Client: My target is a bacterial DUF3795 domain-containing protein: MAKNIACCGLDCDECLAYKATVSNSDELRKQTADQWSKMFNGNIEPETINCLGCKSEVLFSHCNVCEIRKCSLDKGLDNCGKCSQFSCETVEGVLQHAPEARVNLERIKNFQ

My starting design is an 86-residue minibinder: SMRTLIRQTREFVKILKKNVKKAPKLLREAEQLLRAQVAAVNYAQEKKQNGNPLSSHERVMAYLMRIVYPKQLKELKRRFRILLAN

In silico complex, binder last:
């Protein structure tokens, strides 16, 4: 059962930035920075590959511009599964790309 | 779509290049935005061709940035309009 769920329903335990942070792995930070530098055409430094979750103060730069995180935090919600508007158009795009996120959020919604 | 967004961003970069003396910082930011958009498409295609398609986290990151990139382009255009008015 996934216990570390992002605002969008993804499992943070599977995220490269989260994994690198909690393991304090310089090798994983370097590998992640190399991959994401290509994906975003950037010069991402390994020391910036840090994330402790959507509600934390330690965030990778793309988390700071994430519309789902912003919306969830503005509403005071832990994740979209707790939103009365679940599942809105924005999060449905996530769920189409990551079916496991739907499972996680629907489980959370059903336990309310 | 990303193709539409890339076209729109390229068009804006062309405009900024004609005004580079007034807006050198905006040109750099728009070029960086364009490169990021193109890189995301190229990265996804390269991974697919290599038999190692994007992970769920990567697909979600790409999807969510498609919401962010149009807002970033709009903000650059707003800043340019303000710059021209002064």
């Amino acid at each position: 059962m996934a216990k570390n769920i992002a605002c969008c329903g993804l499992d943070c335990d599977e995220c490269l930035a989260y994994k690198a942070t909690v393991s304090n792995s310089d090798e994983l930070r370097k590998q992640t920075a190399d991959q994401w530098s290509k994906m975003f055409n950037g010069n991402i430094e390994p020391e910036t590959i840090n994330c402790l979750g959507c509600k934390s103060e330690v965030l990778f730069s793309h988390c700071n511009v994430c519309e789902i995180r912003k919306c969830s935090l503005d509403k005071g919600l832990d994740n979209c599964g707790k939103c009365s508007q679940f599942s809105c158009e924005t999060v449905e795009g996530v769920l189409q790309h990551a079916p496991e996120a739907r499972v996680n959020l629907e489980r959370i919604k059903n336990f309310q | 779509s990303m193709r539409t967004l890339i076209r729109q961003t390229r068009e804006f970069v062309k405009i900024l290049k004609k005004n580079v003396k007034k807006a050198p910082k905006l040109l750099r930011e728009a070029e960086q935005l364009l490169r990021a958009q193109v890189a995301a498409v190229n990265y996804a295609q390269e991974k697919k061709q290599n038999g190692n398609p994007l992970s769920s986290h990567e697909r979600v990151m790409a999807y969510l940035m498609r919401i962010v990139y149009p807002k970033q382009l709009k903000e650059l255009k707003r800043r340019f309009r303000i710059l021209l008015a002064n």

How does it sit on the target?

Consultant: Every structure and outcome here is computed, and none is an experimental measurement. The binder's second helix lies along the target's Lys38, Met39 and Asn41. Its third helix covers more ground, with His57 beside the target's Leu10 to Cys15, Met61 on the target's Trp36 and Phe40, and Val60, Tyr63 and Leu64 around the target's Val94. This design is our reference until a variant outperforms it.

Client: The binder's Arg35, in the second helix, rests on the target's Asn41. Can you tell me whether R35H improves or worsens binding?

Consultant: It is predicted to worsen it greatly. No reliable bound arrangement emerges. A short, rigid ring may be unable to follow the surface as arginine does.

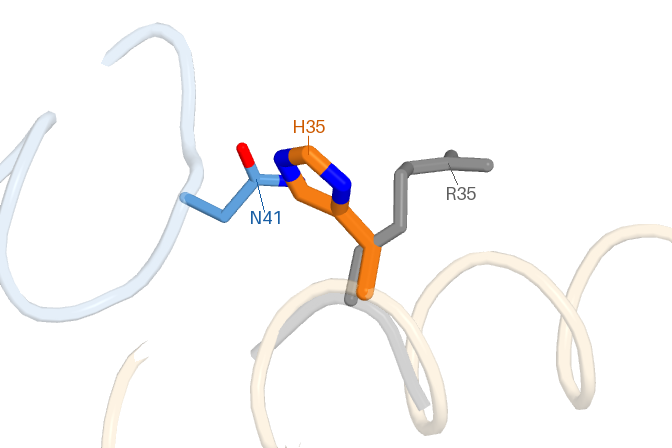
R35H beside the target's Asn41, with the variant overlaid on the reference pose, the old side chain gray, the new one orange and target residues blue. Here and below, any dashes link polar atoms that lie close in one sampled model; the text goes by what most predictions agree on, which may be fewer bonds.

Client: The binder's Ala39 also touches the target's Asn41. Is binding enhanced by A39S?

Consultant: No, predicted binding is sharply diminished, and the pose becomes uncertain. Serine is barely larger, so perhaps its polarity or weaker helix preference is responsible.

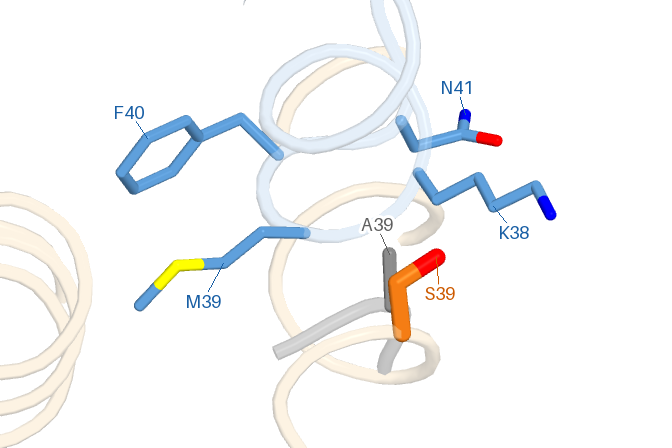
A39S overlaid on the reference pose, near the target's Lys38 to Asn41.

Client: R35Y/Y43V replaces the binder's Arg35, on the target's Asn41, and its Tyr43, on the target's Lys38 and Met39. Does it represent an improvement?

Consultant: No, a large predicted regression, with no dependable pose. Another ring at 35 and the loss of tyrosine's broad face could each contribute.

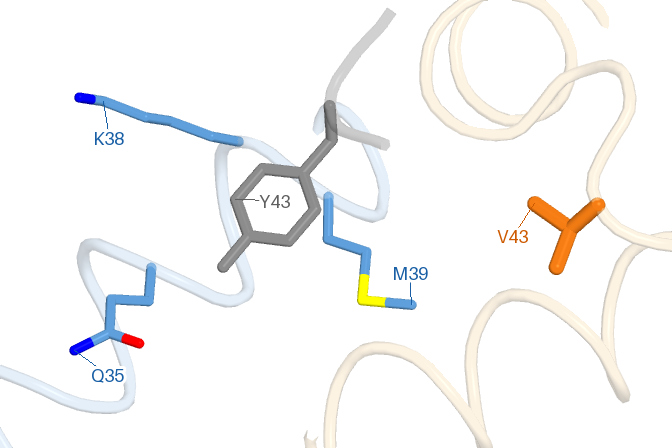
Y43V overlaid on the reference pose, with the target's Gln35, Lys38 and Met39.

Client: R35Q/V68I changes that arginine along with the binder's third-helix Val68, which meets the target's Val65. Is it neutral?

Consultant: Yes, neutral in the predictions. The new glutamine hydrogen-bonds to the target's Asn41, and isoleucine keeps the Val65 contact, while the binder's Lys71 packs less against the target's Glu67. Position 35 seems not to require a charge. The reference stays.

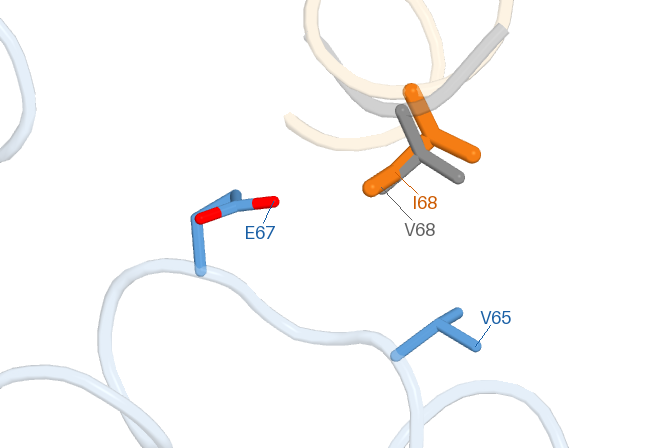
V68I with the target's Val65 and Glu67.

Client: The binder's Ala40 has a backbone hydrogen bond with the target's Met39, and its Arg59 lies on the target's His97, bonding to that residue's backbone. Does A40F/R59L gain or lose affinity?

Consultant: It loses a great deal of predicted affinity, and its placement is unreliable. Leucine's side chain cannot make arginine's hydrogen bond, and phenylalanine may be too bulky, but their effects cannot be separated.

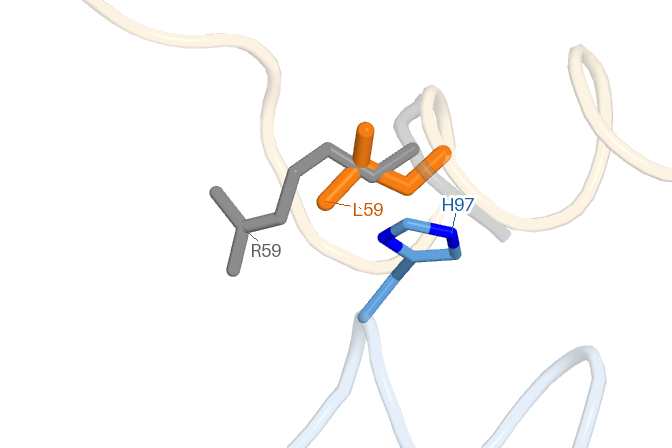
R59L beside the target's His97.

Client: Does A39K, at the binder alanine touching the target's Asn41, improve or worsen binding?

Consultant: It worsens modelled binding considerably. Lysine still touches Asn41, and the binder's Leu54 reaches the target's Met39, but the backbone bond from the binder's Ala40 disappears, as does one from its Tyr63 to the target's Thr90. Taken with serine, this suggests a close approach that suits a small, nonpolar residue.

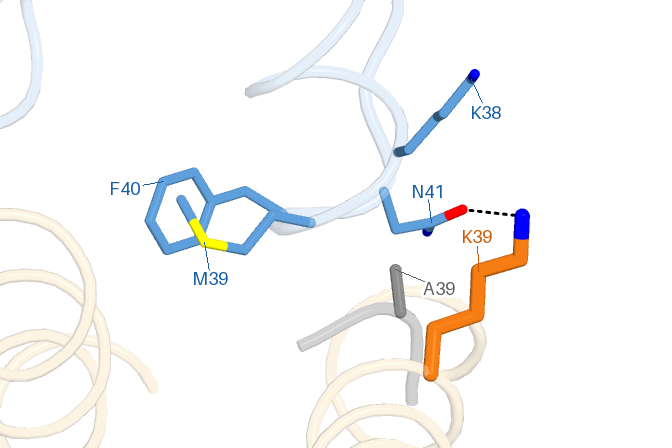
A39K with the target's Lys38 to Asn41.

Client: The binder's Tyr69 grazes the target's Phe40, and its Lys71 packs and forms a salt bridge with the target's Glu67. Is binding enhanced by Y69W/K71R?

Consultant: No, predicted binding is essentially unaltered. Tryptophan settles on the target's Phe40, as does the binder's Ala39, and arginine preserves the salt bridge. The added contact brings no evident net benefit, so the pair is not kept.

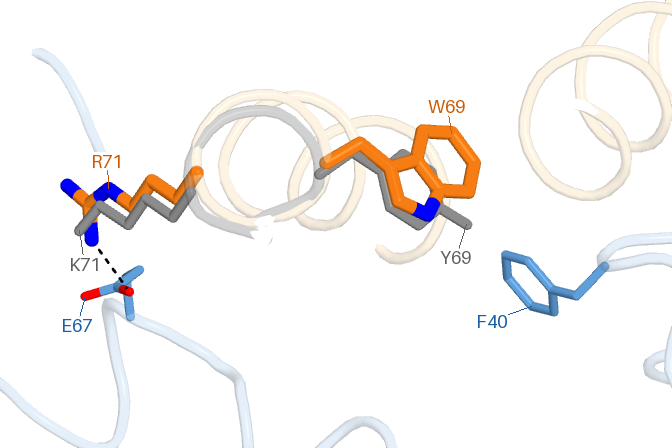
Y69W/K71R with the target's Phe40 and Glu67.

Client: Is R35K, at the binder arginine on the target's Asn41, an improvement?

Consultant: No, computed binding is neither better nor worse. Lysine retains that contact, though the binder's Lys71 packs less on the target's Glu67. Flexible polar side chains appear interchangeable at 35, unlike rings. Arginine stays.

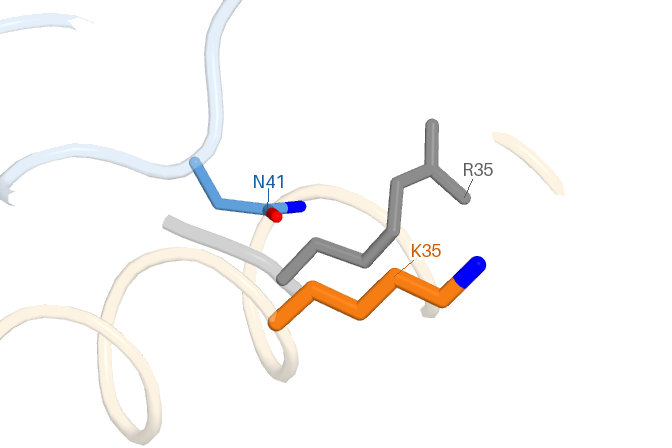
R35K beside the target's Asn41.

Client: The binder's third-helix Leu64 sits against the target's Ile68 and Val94. Is L64Q neutral?

Consultant: No, it is predicted to be beneficial, and it becomes the reference. Glutamine trades those hydrophobic contacts for a hydrogen bond to the target's His62. The binder's Tyr43, Met61 and Met65 gain contacts with the target's Gln35, Met39 and Phe40, respectively, while some near the target's Thr90, His97 and Ala98 fade. A polar partner for His62 may let the binder settle more favorably.

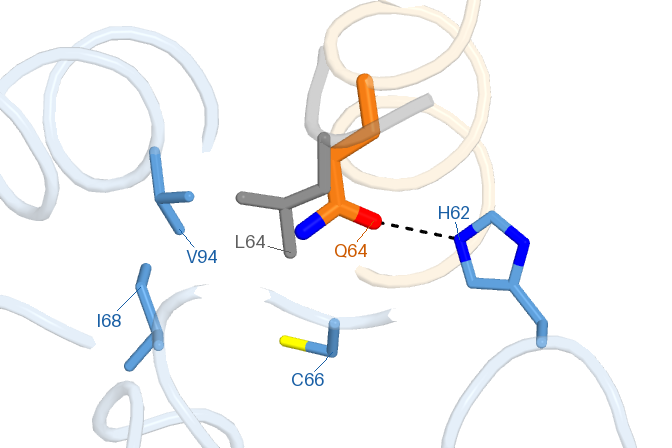
L64Q among the target's His62, Cys66, Ile68 and Val94.

Client: In the second helix, the binder's Ala36 only skims the target's Met39, Phe40 and Asn41, and its Gln37 has no consistent contact. Does A36Q/Q37S gain or lose affinity?

Consultant: It gains predicted affinity, and both replacements join the reference. Neither residue engages the target more than before, although the binder's Met65 now reaches the target's Met39. The contacts do not really explain the gain, and neither replacement can claim it alone.

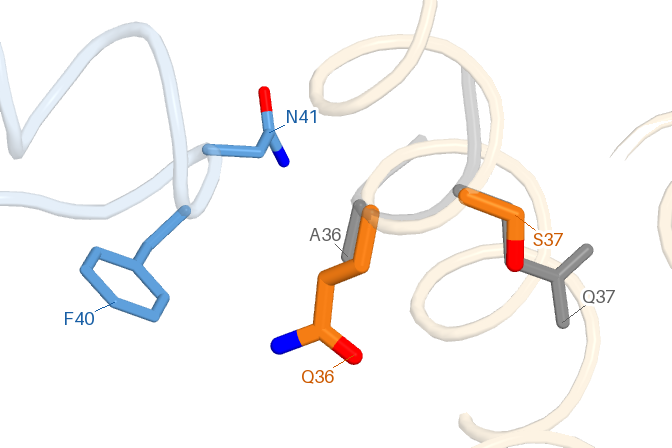
A36Q/Q37S near the target's Phe40 and Asn41.

Client: In this reference, the binder's third-helix Arg66 hydrogen-bonds to the target's His97. Does R66L improve or worsen binding?

Consultant: It worsens it, according to the predictions. Leucine makes no lasting contact with the target, probably lacking both the reach and the polar tip.

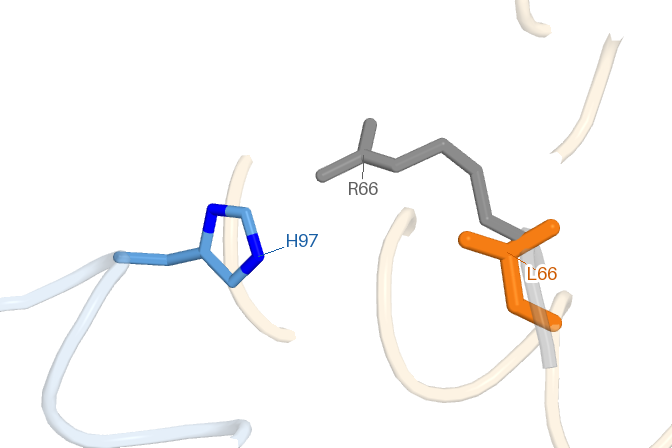
R66L with the target's His97.

Client: The binder's Arg59 now bonds to the backbone of the target's His97 and forms a salt bridge with its Glu100. Is binding enhanced by R59H?

Consultant: No, modelled binding is diminished. Histidine leans on His97 but reproduces neither interaction. The binder's Ser56 gains contact with the target's Ala98, while its Gln64 loses the bond to the target's His62. Arginine's length and charge both seem useful here.

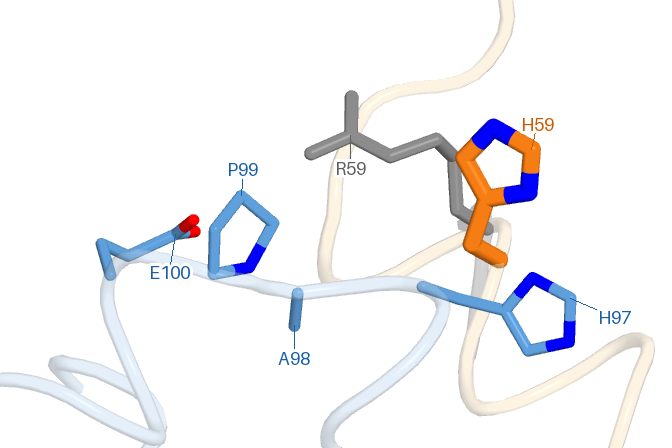
R59H with the target's His97 to Glu100.

Client: A40K/R59Y changes that same arginine and the binder's Ala40, which now only brushes the target's Met39. Is it an improvement?

Consultant: No, a severe predicted regression. Lysine contacts the target's Phe40, and tyrosine packs and hydrogen-bonds with its His97, but the Glu100 salt bridge is gone. Despite some gains elsewhere, the binder's Tyr43 and Gln64 lose hydrogen bonds, and its Tyr63 leaves the target's Val94. A charge beside phenylalanine may be costly, though either replacement could be responsible.

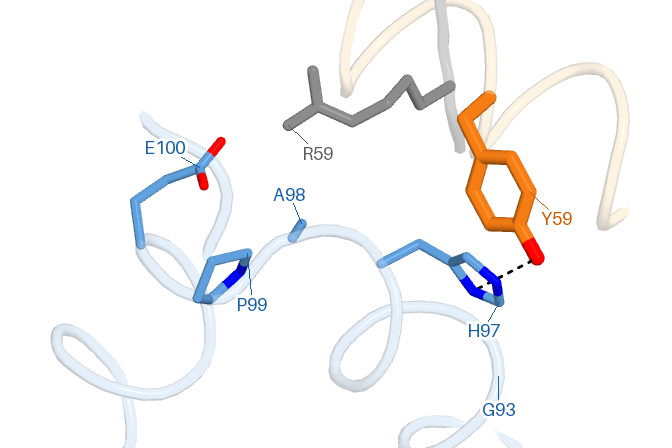
R59Y with the target's Gly93 and His97 to Glu100.

Client: The binder's Tyr63 covers the target's Gly93, Val94 and His97, and its Gln64 bonds to the target's His62. Is Y63D/Q64M neutral?

Consultant: No, it is expected to be highly detrimental. Aspartate touches and bonds to His97 but leaves Gly93 and Val94, and methionine meets the target's Cys66 in place of His62. Polar links from the binder's Tyr43 and Arg59 also break. Losing the aromatic cover, the glutamine or both could account for it.

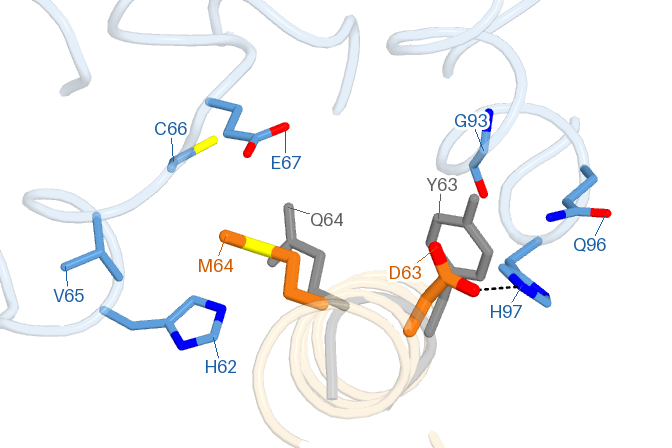
Y63D/Q64M with the target's His62, Val65 to Glu67, Gly93, Gln96 and His97.

Client: The binder's Tyr43 now spans the target's Gln35, Lys38 and Met39, hydrogen-bonding to Gln35. Does Y43Q gain or lose affinity?

Consultant: It loses predicted affinity heavily. Glutamine holds only Met39, through packing and a backbone bond. The binder's Glu58 picks up the target's Gln35 and Trp36, but its Arg59 loses the salt bridge and its Arg66 the hydrogen bond. A flexible amide apparently cannot replace the broad ring.

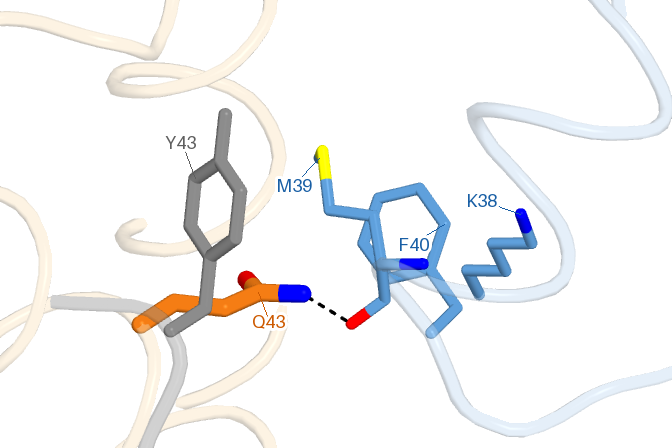
Y43Q with the target's Lys38, Met39 and Phe40, the reference binder overlaid on the new pose.

Client: Does A40L, at the binder alanine brushing the target's Met39, improve or worsen binding?

Consultant: It improves predicted binding and becomes the reference. Leucine rests against Met39, a natural hydrophobic partner. That seems to outweigh the binder's Met65 leaving Met39 and its Arg66 losing the bond to the target's His97. Phenylalanine and lysine at 40 each came with a change at 59, so their own effects remain unknown.

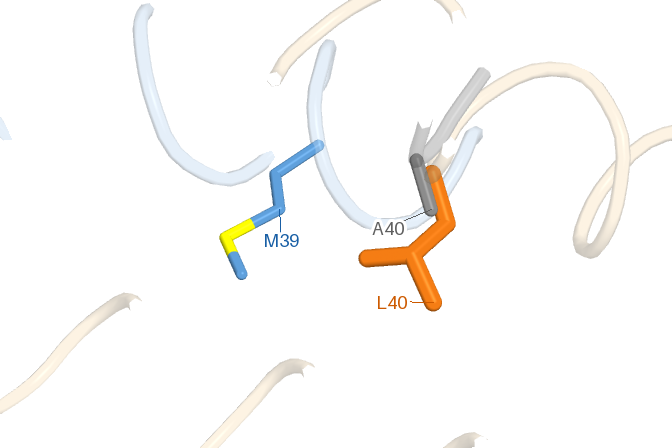
A40L beside the target's Met39.

Client: The binder's Tyr43 still lies across the target's Gln35, Lys38 and Met39. Is binding enhanced by Y43S?

Consultant: No, computed binding is greatly diminished. Like glutamine, serine retains only Met39 and bonds to its backbone. The binder's Leu40 shifts from the target's Met39 to its Phe40, and new contacts from the binder's Leu54 and Glu58 do not compensate. Again, the ring's coverage appears to matter.

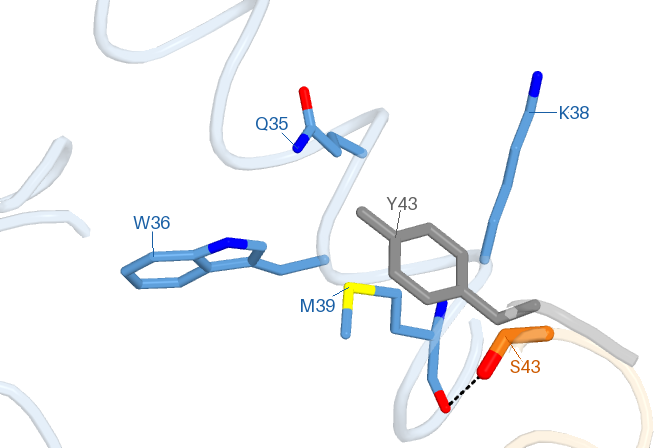
Y43S with the target's Gln35, Trp36, Lys38 and Met39.

Client: Which design is best overall?

Consultant: The one carrying A36Q/Q37S/A40L/L64Q, predicted to bind far better than the start, with a confidently modelled interface: SMRTLIRQTREFVKILKKNVKKAPKLLREAEQLLRQSVALVNYAQEKKQNGNPLSSHERVMAYQMRIVYPKQLKELKRRFRILLAN

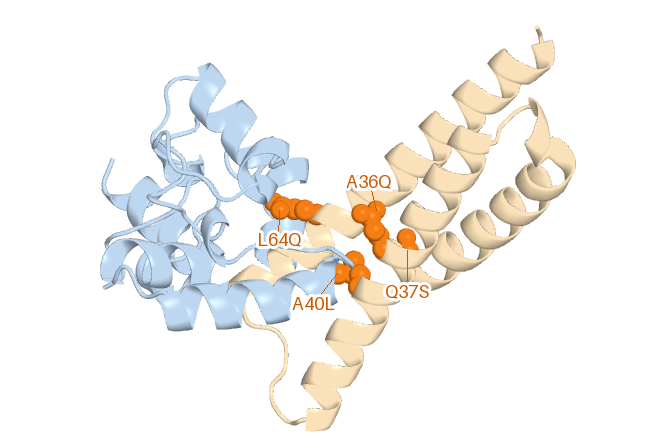
The whole final complex, with the target pale blue, the binder pale orange and side chains that differ from the start as orange spheres.

Client: What does this target want from a binder?

Consultant: On the second helix, the predictions favor alanine at 39 against the target's Asn41, leucine at 40 against its Met39, and tyrosine at 43 across its Gln35, Lys38 and Met39. Position 35 tolerates flexible polar residues, and Gln36 with Ser37 helps for unclear reasons.

On the third helix, they favor arginine at 59 by the target's His97 and Glu100, arginine over leucine at 66, and glutamine over leucine at 64, although the bonds from 64 and 66 are not steady features of the final model. Tyr63 over the target's Gly93, Val94 and His97 looks worth keeping, but is never varied alone. The binder's Ser56, His57, Glu58, Val60, Met61 and Met65 carry much of the remaining interface, with no alternatives tried.

The predictions discourage rings at 35, serine or lysine at 39, smaller side chains at 43, and giving up arginine at 59.